Questions on a Nanobody for Antibiotic Biosynthesis Monooxygenase

Target, antibiotic biosynthesis monooxygenase from Pseudomonadota: MLNDVAKAHTVVAILQAAEGKEEALKQALIEVIEPSRKEKQCIEYKLHQDKNNPGQFILYENWQSAEGHVEQFKKPYITALAEQLKELLAKPYQVFFATELP
Starting nanobody, numbered sequentially along the chain: QVQLQESGGGLVQAGGSLRLSCAASGNIYSIPILGWYRQAPGKEREFVAAIEWDGVTSYADSVKGRFTISRDNAKNTVYLQMNSLKPEDTAVYYCASVYGGYWGQGTQVTVSS

Folding the sequences together gives this model.
Amino acid sequence: MLNDVAKAHTVVAILQAAEGKEEALKQALIEVIEPSRKEKQCIEYKLHQDKNNPGQFILYENWQSAEGHVEQFKKPYITALAEQLKELLAKPYQVFFATELP
Amino acid sequence: QVQLQESGGGLVQAGGSLRLSCAASGNIYSIPILGWYRQAPGKEREFVAAIEWDGVTSYADSVKGRFTISRDNAKNTVYLQMNSLKPEDTAVYYCASVYGGYWGQGTQVTVSS
Repeated sequence: MLNDVAKAHTVVAILQAAEGKEEALKQALIEVIEPSRKEKQCIEYKLHQDKNNPGQFILYENWQSAEGHVEQFKKPYITALAEQLKELLAKPYQVFFATELP
Repeated sequence: QVQLQESGGGLVQAGGSLRLSCAASGNIYSIPILGWYRQAPGKEREFVAAIEWDGVTSYADSVKGRFTISRDNAKNTVYLQMNSLKPEDTAVYYCASVYGGYWGQGTQVTVSS
């Protein structure tokens, strides 16, 4: 089989907690890890805390396709996260959609 | 920063159609995913549809086949075409940046029988 369909959809999201919201943001993000990993199209879903800025968090995700990633948005746990983030972020998160280079 | 403004809501009879618009202020390319959510009185907010800036879409099962999300990148605007409307579609509809915590102020859609 040709590898022209090996197009894992990589998502990197960087989230900065508002002052005093660091633990709340951490817990909100932790709550979506297991449900995300159980999504059929999810290859991996990892949360990291920035060592030099503990209020900053990094999601590293791989999805079988962009379509698989967008299907996650149907889920109530994602809607709940989006509502919580209104009060938890210091600034808009940054999101990178990427393809792994050989 | 990004601001999101909905328009196009209103009162319509069952079976009718409405088209909602969501205009983004600022650089919409820094928000790769926009979506529509709705909240009926006494219910939690629920997902309706989402679109990535490259056109990939997803829909809630309850609206699939009746609603179409689209975007016009030249106008930084996302649309929700709502056909075959039912009274249960009555809600405040919000445009949102998925994951970003940005929400519009909402636009009321009322579907009468």

Every structure and every binding effect described here is computed, not measured.

1. Problem: Take the starting nanobody as the template, meaning the best design so far. Explain what A50W/V56H, two edits in CDR2, does to the binding of the binder.
Solution: It is predicted to impair binding severely, so the template stays. In the template, binder A50 makes only slight contact with target V70 and F73, while binder V56 rests against A66, E67 and V70 on a target helix. Neither W50 nor H56 settles into a dependable position in the model. A plausible reason is size, since tryptophan is far bulkier than alanine, but the pair does not show which edit does the harm.

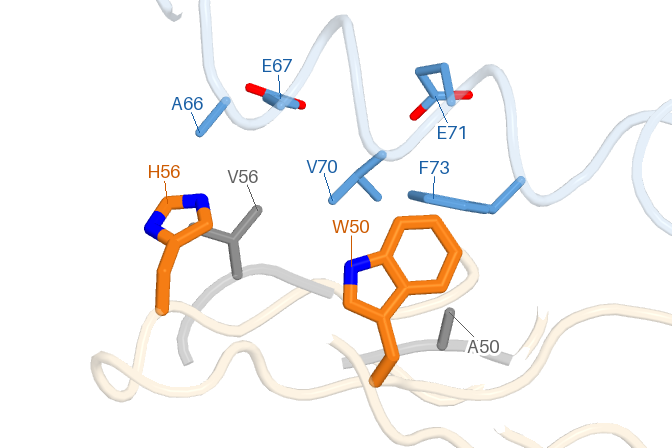
Close-up of A50W/V56H, with the old side chains in gray, the new ones in orange and target residues A66, E67, V70, E71 and F73 in blue. Only one of the repeated predictions is pictured each time, with dashes for its possible hydrogen bonds; only those that persist from model to model count as bonds in the text.

2. Problem: Binder position 56, in CDR2, faces the target helix. Can the V56A variant out-bind the template?
Solution: Yes, it is predicted to, and it becomes the new template. V56 touches target A66, E67 and V70; the shorter A56 keeps A66 and E67 but gives up V70. Meanwhile binder E52, also in CDR2, gains contact with target H69. The smaller side chain may give its surroundings room to settle closer, which would outweigh the lost contact.

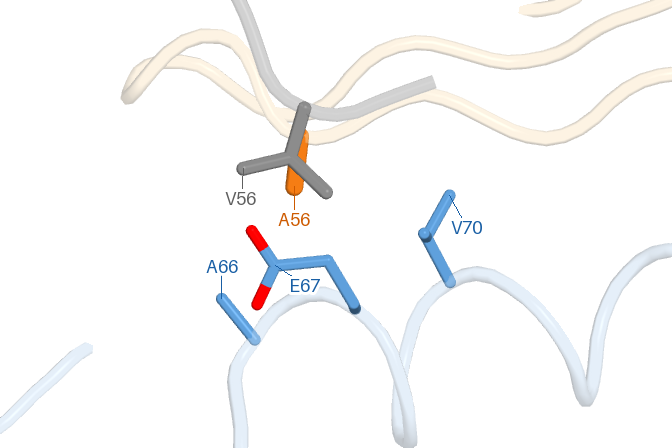
Close-up of V56A beside target residues A66, E67 and V70.

3. Problem: Binder S97 sits at the start of CDR3, near target Y93. Could S97T boost the avidity of the binder for the target?
Solution: Yes, it is predicted to boost binding, and the variant is carried forward as the template. The S97 side chain hydrogen-bonds to target Y93. In the variant, the link to Y93 comes from the backbone of T97 instead, while the backbone of binder Y99 loses its own hydrogen bond to Y93. This exchange does not explain the predicted gain.

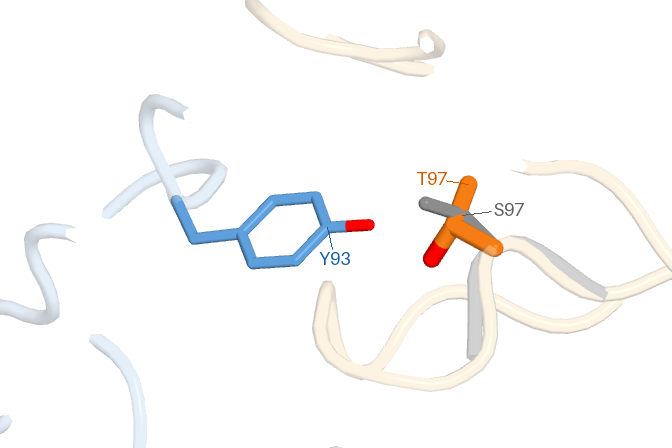
Close-up of S97T beside target residue Y93.

4. Problem: We are trying to decide which designs to keep, so may I ask whether the G100Y variant, edited in CDR3, should bind the target worse than the template?
Solution: Yes, far worse, according to the prediction, so the template is kept. G100 only grazes target L89 and Y93. Y100 lies against Y93 and V95, an apparent gain in contact, yet binder R45 in the framework loses its packing against target E83. Perhaps there is too little room for a large ring where glycine has no side chain at all.

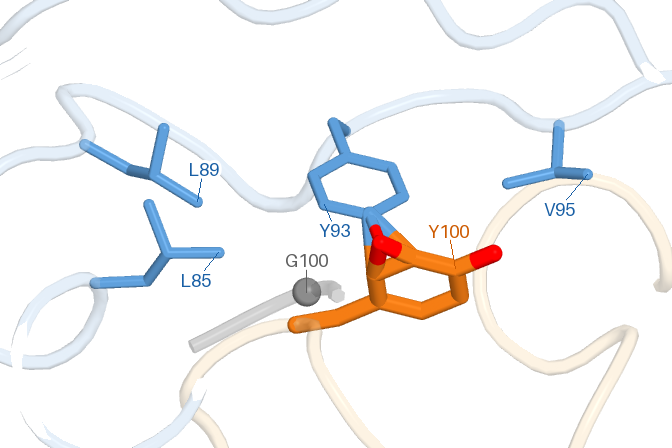
Close-up of G100Y beside target residues L85, L89, Y93 and V95.

5. Problem: One edit falls in CDR2 and the other in CDR3. Does E52P/G101T compromise binding relative to the template?
Solution: Yes, it is expected to compromise it heavily, and the template does not change. Binder E52 hydrogen-bonds to target H9 and H69 and also lies against H69, V70 and F97. G101 has slight contact with target A82, L85, K86 and L89. The model finds no reliable placement for P52 or T101. Proline's rigidity may disturb the loop, though the two edits cannot be judged separately.

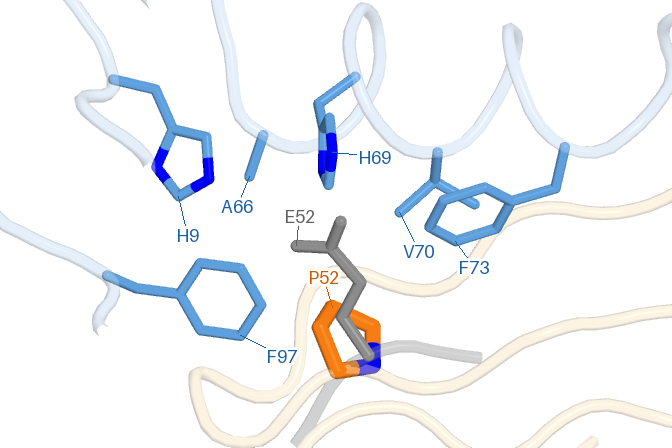
Close-up of E52P beside target residues H9, A66, H69, V70, F73 and F97.

6. Problem: Both edits bring in a positive charge, one in CDR2 and one in CDR3. Will the target be bound less tightly after A56K/Y99R?
Solution: Yes, much less tightly by prediction, so the template stands. K56 gains a salt bridge with target E67 but no longer touches A66. Y99 hydrogen-bonds to target Y45 and Q72 and packs against F73, I78, L81 and Y93; R99 keeps Y45, I78 and L81, adds a salt bridge with E61, and loses the rest. Binder Y29, in CDR1, also loses its backbone pairing with target V95. The new charge pairs apparently do not repay these losses, and the blame cannot be divided between the edits.

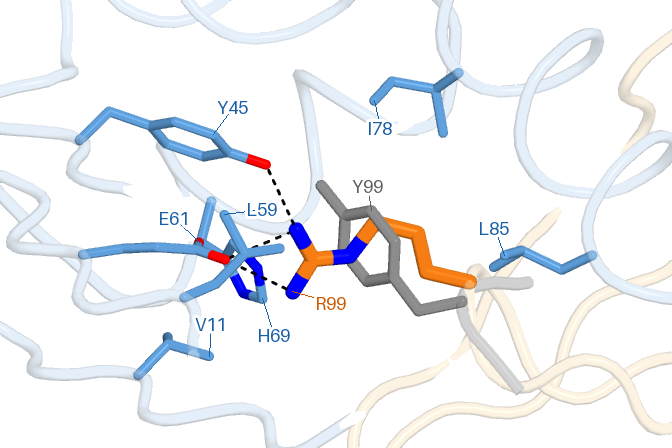
Close-up of Y99R beside target residues V11, Y45, L59, E61, H69, I78 and L85.

7. Problem: Binder S58 lies in CDR2 beside the target helix. Explain what S58A does to the binding of the binder.
Solution: It is predicted to leave binding about unchanged, and the template remains as it was. S58 touches target V70 and E71; A58 keeps both and adds K74. Elsewhere, binder Y99 gains a hydrogen bond to target H69, while binder A50 loses its contact with F73. Serine and alanine are both small, which may be why the swap costs so little.

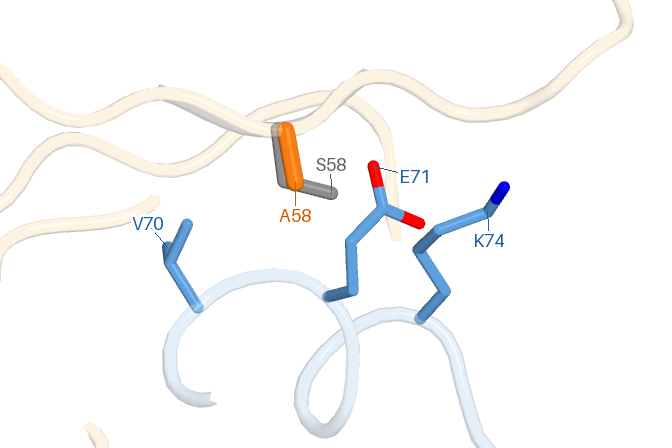
Close-up of S58A beside target residues V70, E71 and K74.

8. Problem: One edit is in CDR1 and two are neighbors in CDR3. Can the Y29N/G100L/G101W variant out-bind the template?
Solution: No, it is predicted to fall far short, and the template is retained. The backbone of binder Y29 pairs with that of target V95, and its ring rests on F96. G100 and G101 make only light contact, mainly with L85, K86, L89 and Y93 of the target. None of the three new residues takes up a dependable position. Replacing two glycines with large side chains may crowd the loop, but the edits are not separated here.

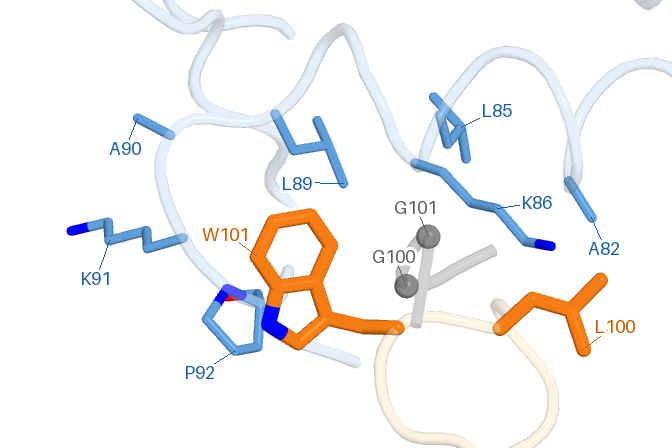
Close-up of G101W and G100L beside target residues A82, L85, K86, L89, A90, K91 and P92.

9. Problem: Position 50 of the binder, in CDR2, now receives a single edit. Could A50M boost the avidity of the binder for the target?
Solution: No, it is predicted to weaken binding by a large margin, so the template is unchanged. M50 still packs against target F73, as A50 does, and binder A56 picks up V70. The visible cost lies in CDR1, where binder Y29 loses both its backbone pairing with target V95 and its contact with F96. The longer side chain may push the binder slightly out of place.

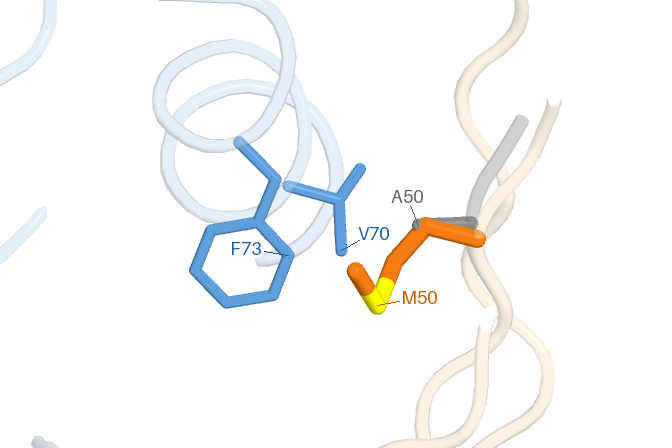
Close-up of A50M beside target residues V70 and F73.

10. Problem: We are trying to decide which designs to keep, so may I ask whether S58A/Y99M, with one edit in CDR2 and one in CDR3, should bind the target worse than the template?
Solution: No, it should bind better by prediction, and it becomes the new template. A58 touches target V70, E71 and K74. Y99 gives up its hydrogen bonds to Y45 and Q72 and its packing on F73 and I78; M99 lies against L81, L85 and Y93. Methionine's flexible, nonpolar chain may suit the two leucines. Because S58A alone changes little, Y99M probably brings most of the gain, though the edits could also help each other.

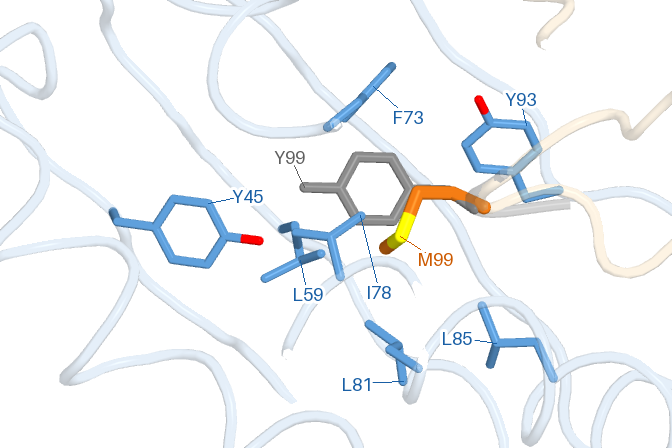
Close-up of Y99M beside target residues Y45, L59, F73, I78, L81, L85 and Y93.

11. Problem: One edit is in CDR1 and two are in CDR3. Does I33L/G101N/Y102R compromise binding relative to the template?
Solution: Yes, it is predicted to compromise it badly, and the template holds. L33 keeps target F73 but loses F97, which I33 also touches. N101 packs against K86, and its side chain hydrogen-bonds to the backbone of L89; R102 keeps the contact with P92 that Y102 makes. Binder W103, however, loses its hydrogen bond to the backbone of target A82. The added polar contacts seem not to compensate, and no single edit can be blamed.

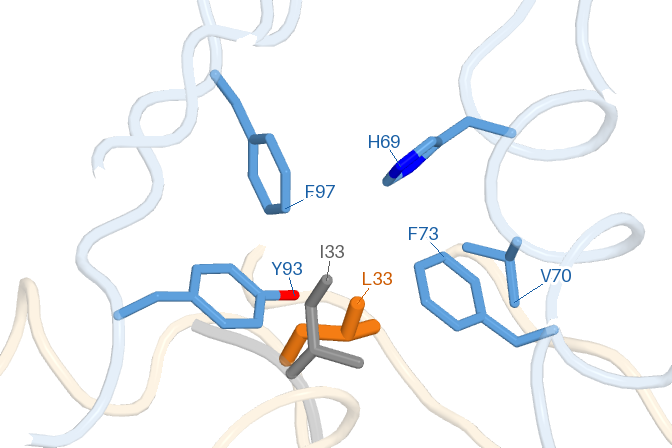
Close-up of I33L beside target residues H69, V70, F73, Y93 and F97.

12. Problem: Binder G101, in CDR3, gains just one methyl group. Will the target be bound less tightly after G101A?
Solution: Yes, far less tightly in the prediction, so the template stays. A101 makes the same slight contact with target L85, K86 and L89 as G101. The changes are next door: binder W103 loses its hydrogen bond to the backbone of A82 and its packing on E83, and binder M99 trades L85 for F73. Even a small side chain may disturb the loop here, since glycine allows backbone shapes that other residues resist.

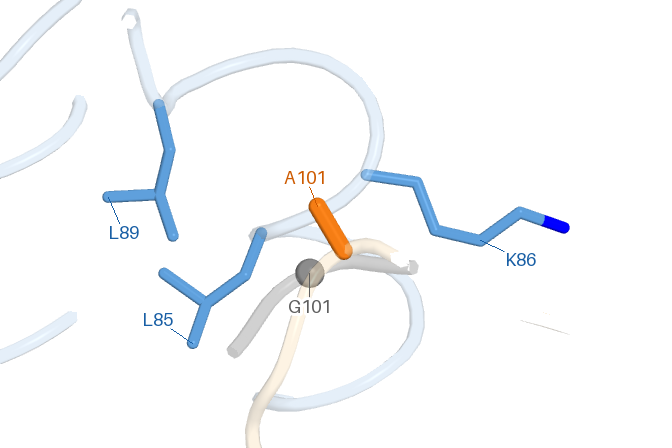
Close-up of G101A beside target residues L85, K86 and L89.

13. Problem: One edit restores serine in CDR2, and two others alter CDR3. Explain what A58S/G100K/Y102I does to the binding of the binder.
Solution: It is predicted to impair binding strongly, and the template is kept. S58 retains the contacts of A58 and adds a hydrogen bond to target E71. K100 packs on P92, and its side chain hydrogen-bonds to the backbone of Y93; I102 still touches P92, as Y102 does. Yet binder M99 leaves target L81 and L85, and binder V2 leaves P92. Losing this nonpolar packing may outweigh the new hydrogen bonds, but the edits' shares are unknown.

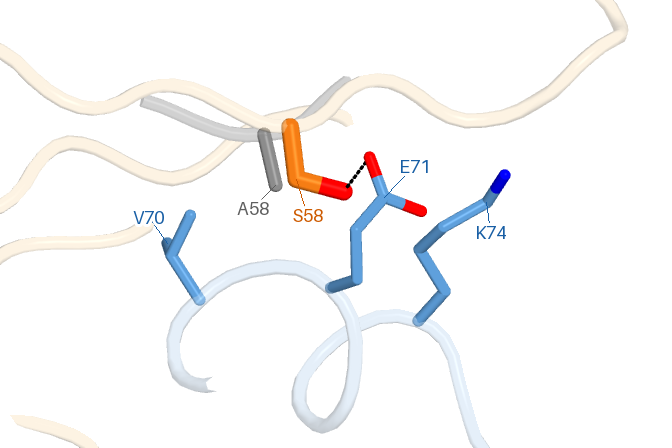
Close-up of A58S beside target residues V70, E71 and K74.

14. Problem: Three neighboring residues of CDR2 change together. Can the E52L/W53Y/D54E variant out-bind the template?
Solution: Yes, it is predicted to, and it becomes the new template. E52 hydrogen-bonds to target H9 and H69 and packs on V70 and F97; L52 drops the hydrogen bonds, keeps both packing contacts and adds A66. Y53 loses the touch on F97 that W53 has, while E54 rests on A66, which D54 only grazes. Leucine plausibly suits this nonpolar patch, but the gain belongs to the trio.

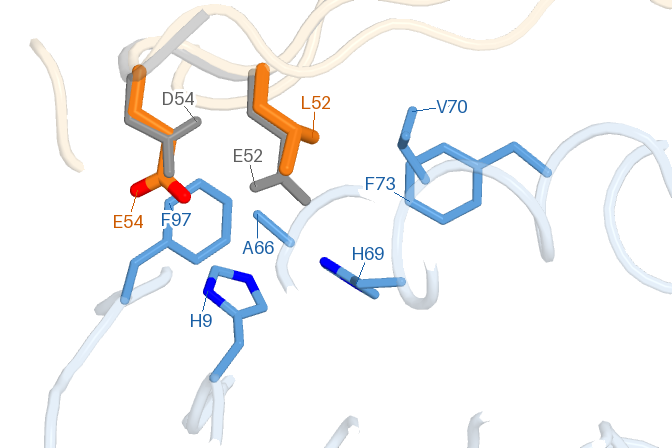
Close-up of E52L and D54E beside target residues H9, A66, H69, V70, F73 and F97.

15. Problem: One edit removes the CDR1 tyrosine, and two place arginines in CDR3. Could Y29L/G100R/Y102R boost the avidity of the binder for the target?
Solution: No, binding is predicted to drop greatly, so the template is unchanged. Y29 pairs through its backbone with target V95 and lies on F96; L29 keeps no steady contact. R100 packs on P92 and Y93, with a side-chain hydrogen bond to the backbone of Y93, but R102 hardly meets P92. Binder W103 also loses its hydrogen bond to the backbone of A82. The gains at R100 apparently do not cover these losses, whichever edit causes them.

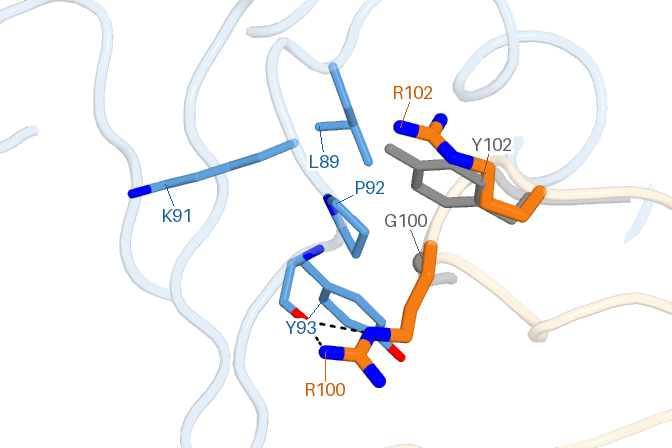
Close-up of G100R and Y102R beside target residues L89, K91, P92 and Y93.

16. Problem: We are trying to decide which designs to keep, so may I ask whether Y53R/V98A/M99Y, with one edit in CDR2 and two in CDR3, should bind the target worse than the template?
Solution: Yes, worse than the template by prediction, which therefore stays. R53 only brushes target F97, and A98 keeps V98's contact with F73. Y99 hydrogen-bonds to E61 and packs on F73 and Y93, but gives up the leucines L81 and L85 that M99 touches. Binder W103 again loses its hydrogen bond to the backbone of A82. The lost leucine packing may matter, though the three edits are not tested apart.

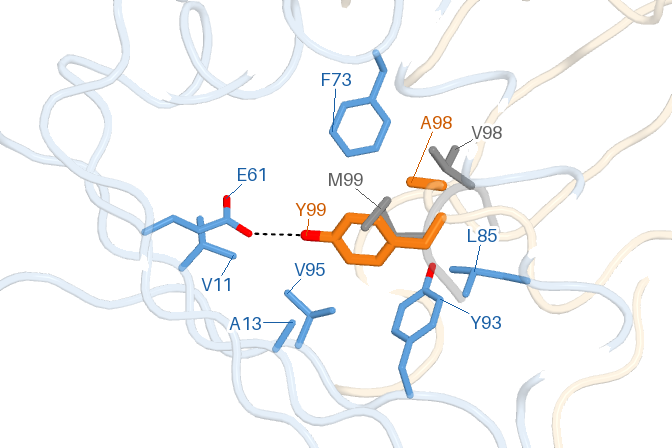
Close-up of M99Y and V98A beside target residues V11, A13, E61, F73, L85, Y93 and V95.

The best design overall is the E52L/W53Y/D54E variant, which also carries V56A, S97T, S58A and Y99M. It is predicted to bind far better than the starting nanobody.

Best design: QVQLQESGGGLVQAGGSLRLSCAASGNIYSIPILGWYRQAPGKEREFVAAILYEGATAYADSVKGRFTISRDNAKNTVYLQMNSLKPEDTAVYYCATVMGGYWGQGTQVTVSS

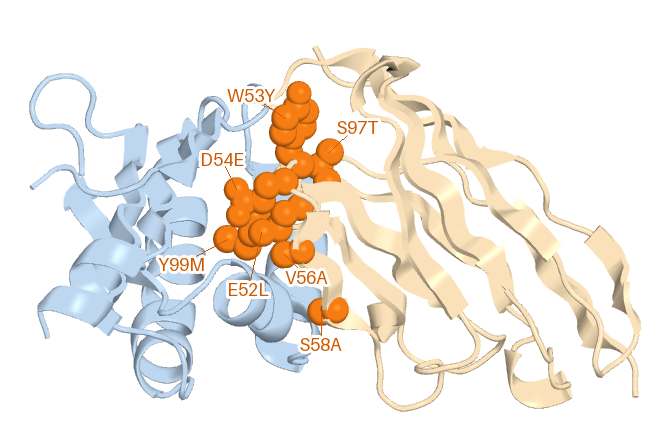
The whole complex, with the target in pale blue, the binder in pale orange and the side chains that differ from the start as orange spheres.

Problem: What does this target want from a binder?
Solution: The predictions favor a close, mostly nonpolar fit in CDR2. At position 56, alanine is favored over valine; histidine and lysine fare badly, but only alongside other edits. Position 50 favors alanine, since methionine alone is costly, and position 58 accepts serine or alanine. Leucine at 52 suits the patch of target A66, V70 and F97, with the caution that it arrives with two other edits.

In CDR3, the predictions favor threonine at 97 and, less certainly, methionine at 99 against target L81 and L85. Glycine is favored at 100 and 101, where G100Y and G101A are each harmful alone. Tyrosine at 102 rests on target P92, and its replacements fail only in company. Binder Y29's backbone pairing with V95 and W103's hydrogen bond to the backbone of A82 look worth protecting, as variants that lose either are all predicted to be worse. The framework salt bridges from R45 to E83 and from D61 to K74 are present in the best design, but no edit tests them.

What to avoid is bulk at positions 50, 100 and 101, and trusting a new salt bridge or hydrogen bond to make up for lost packing.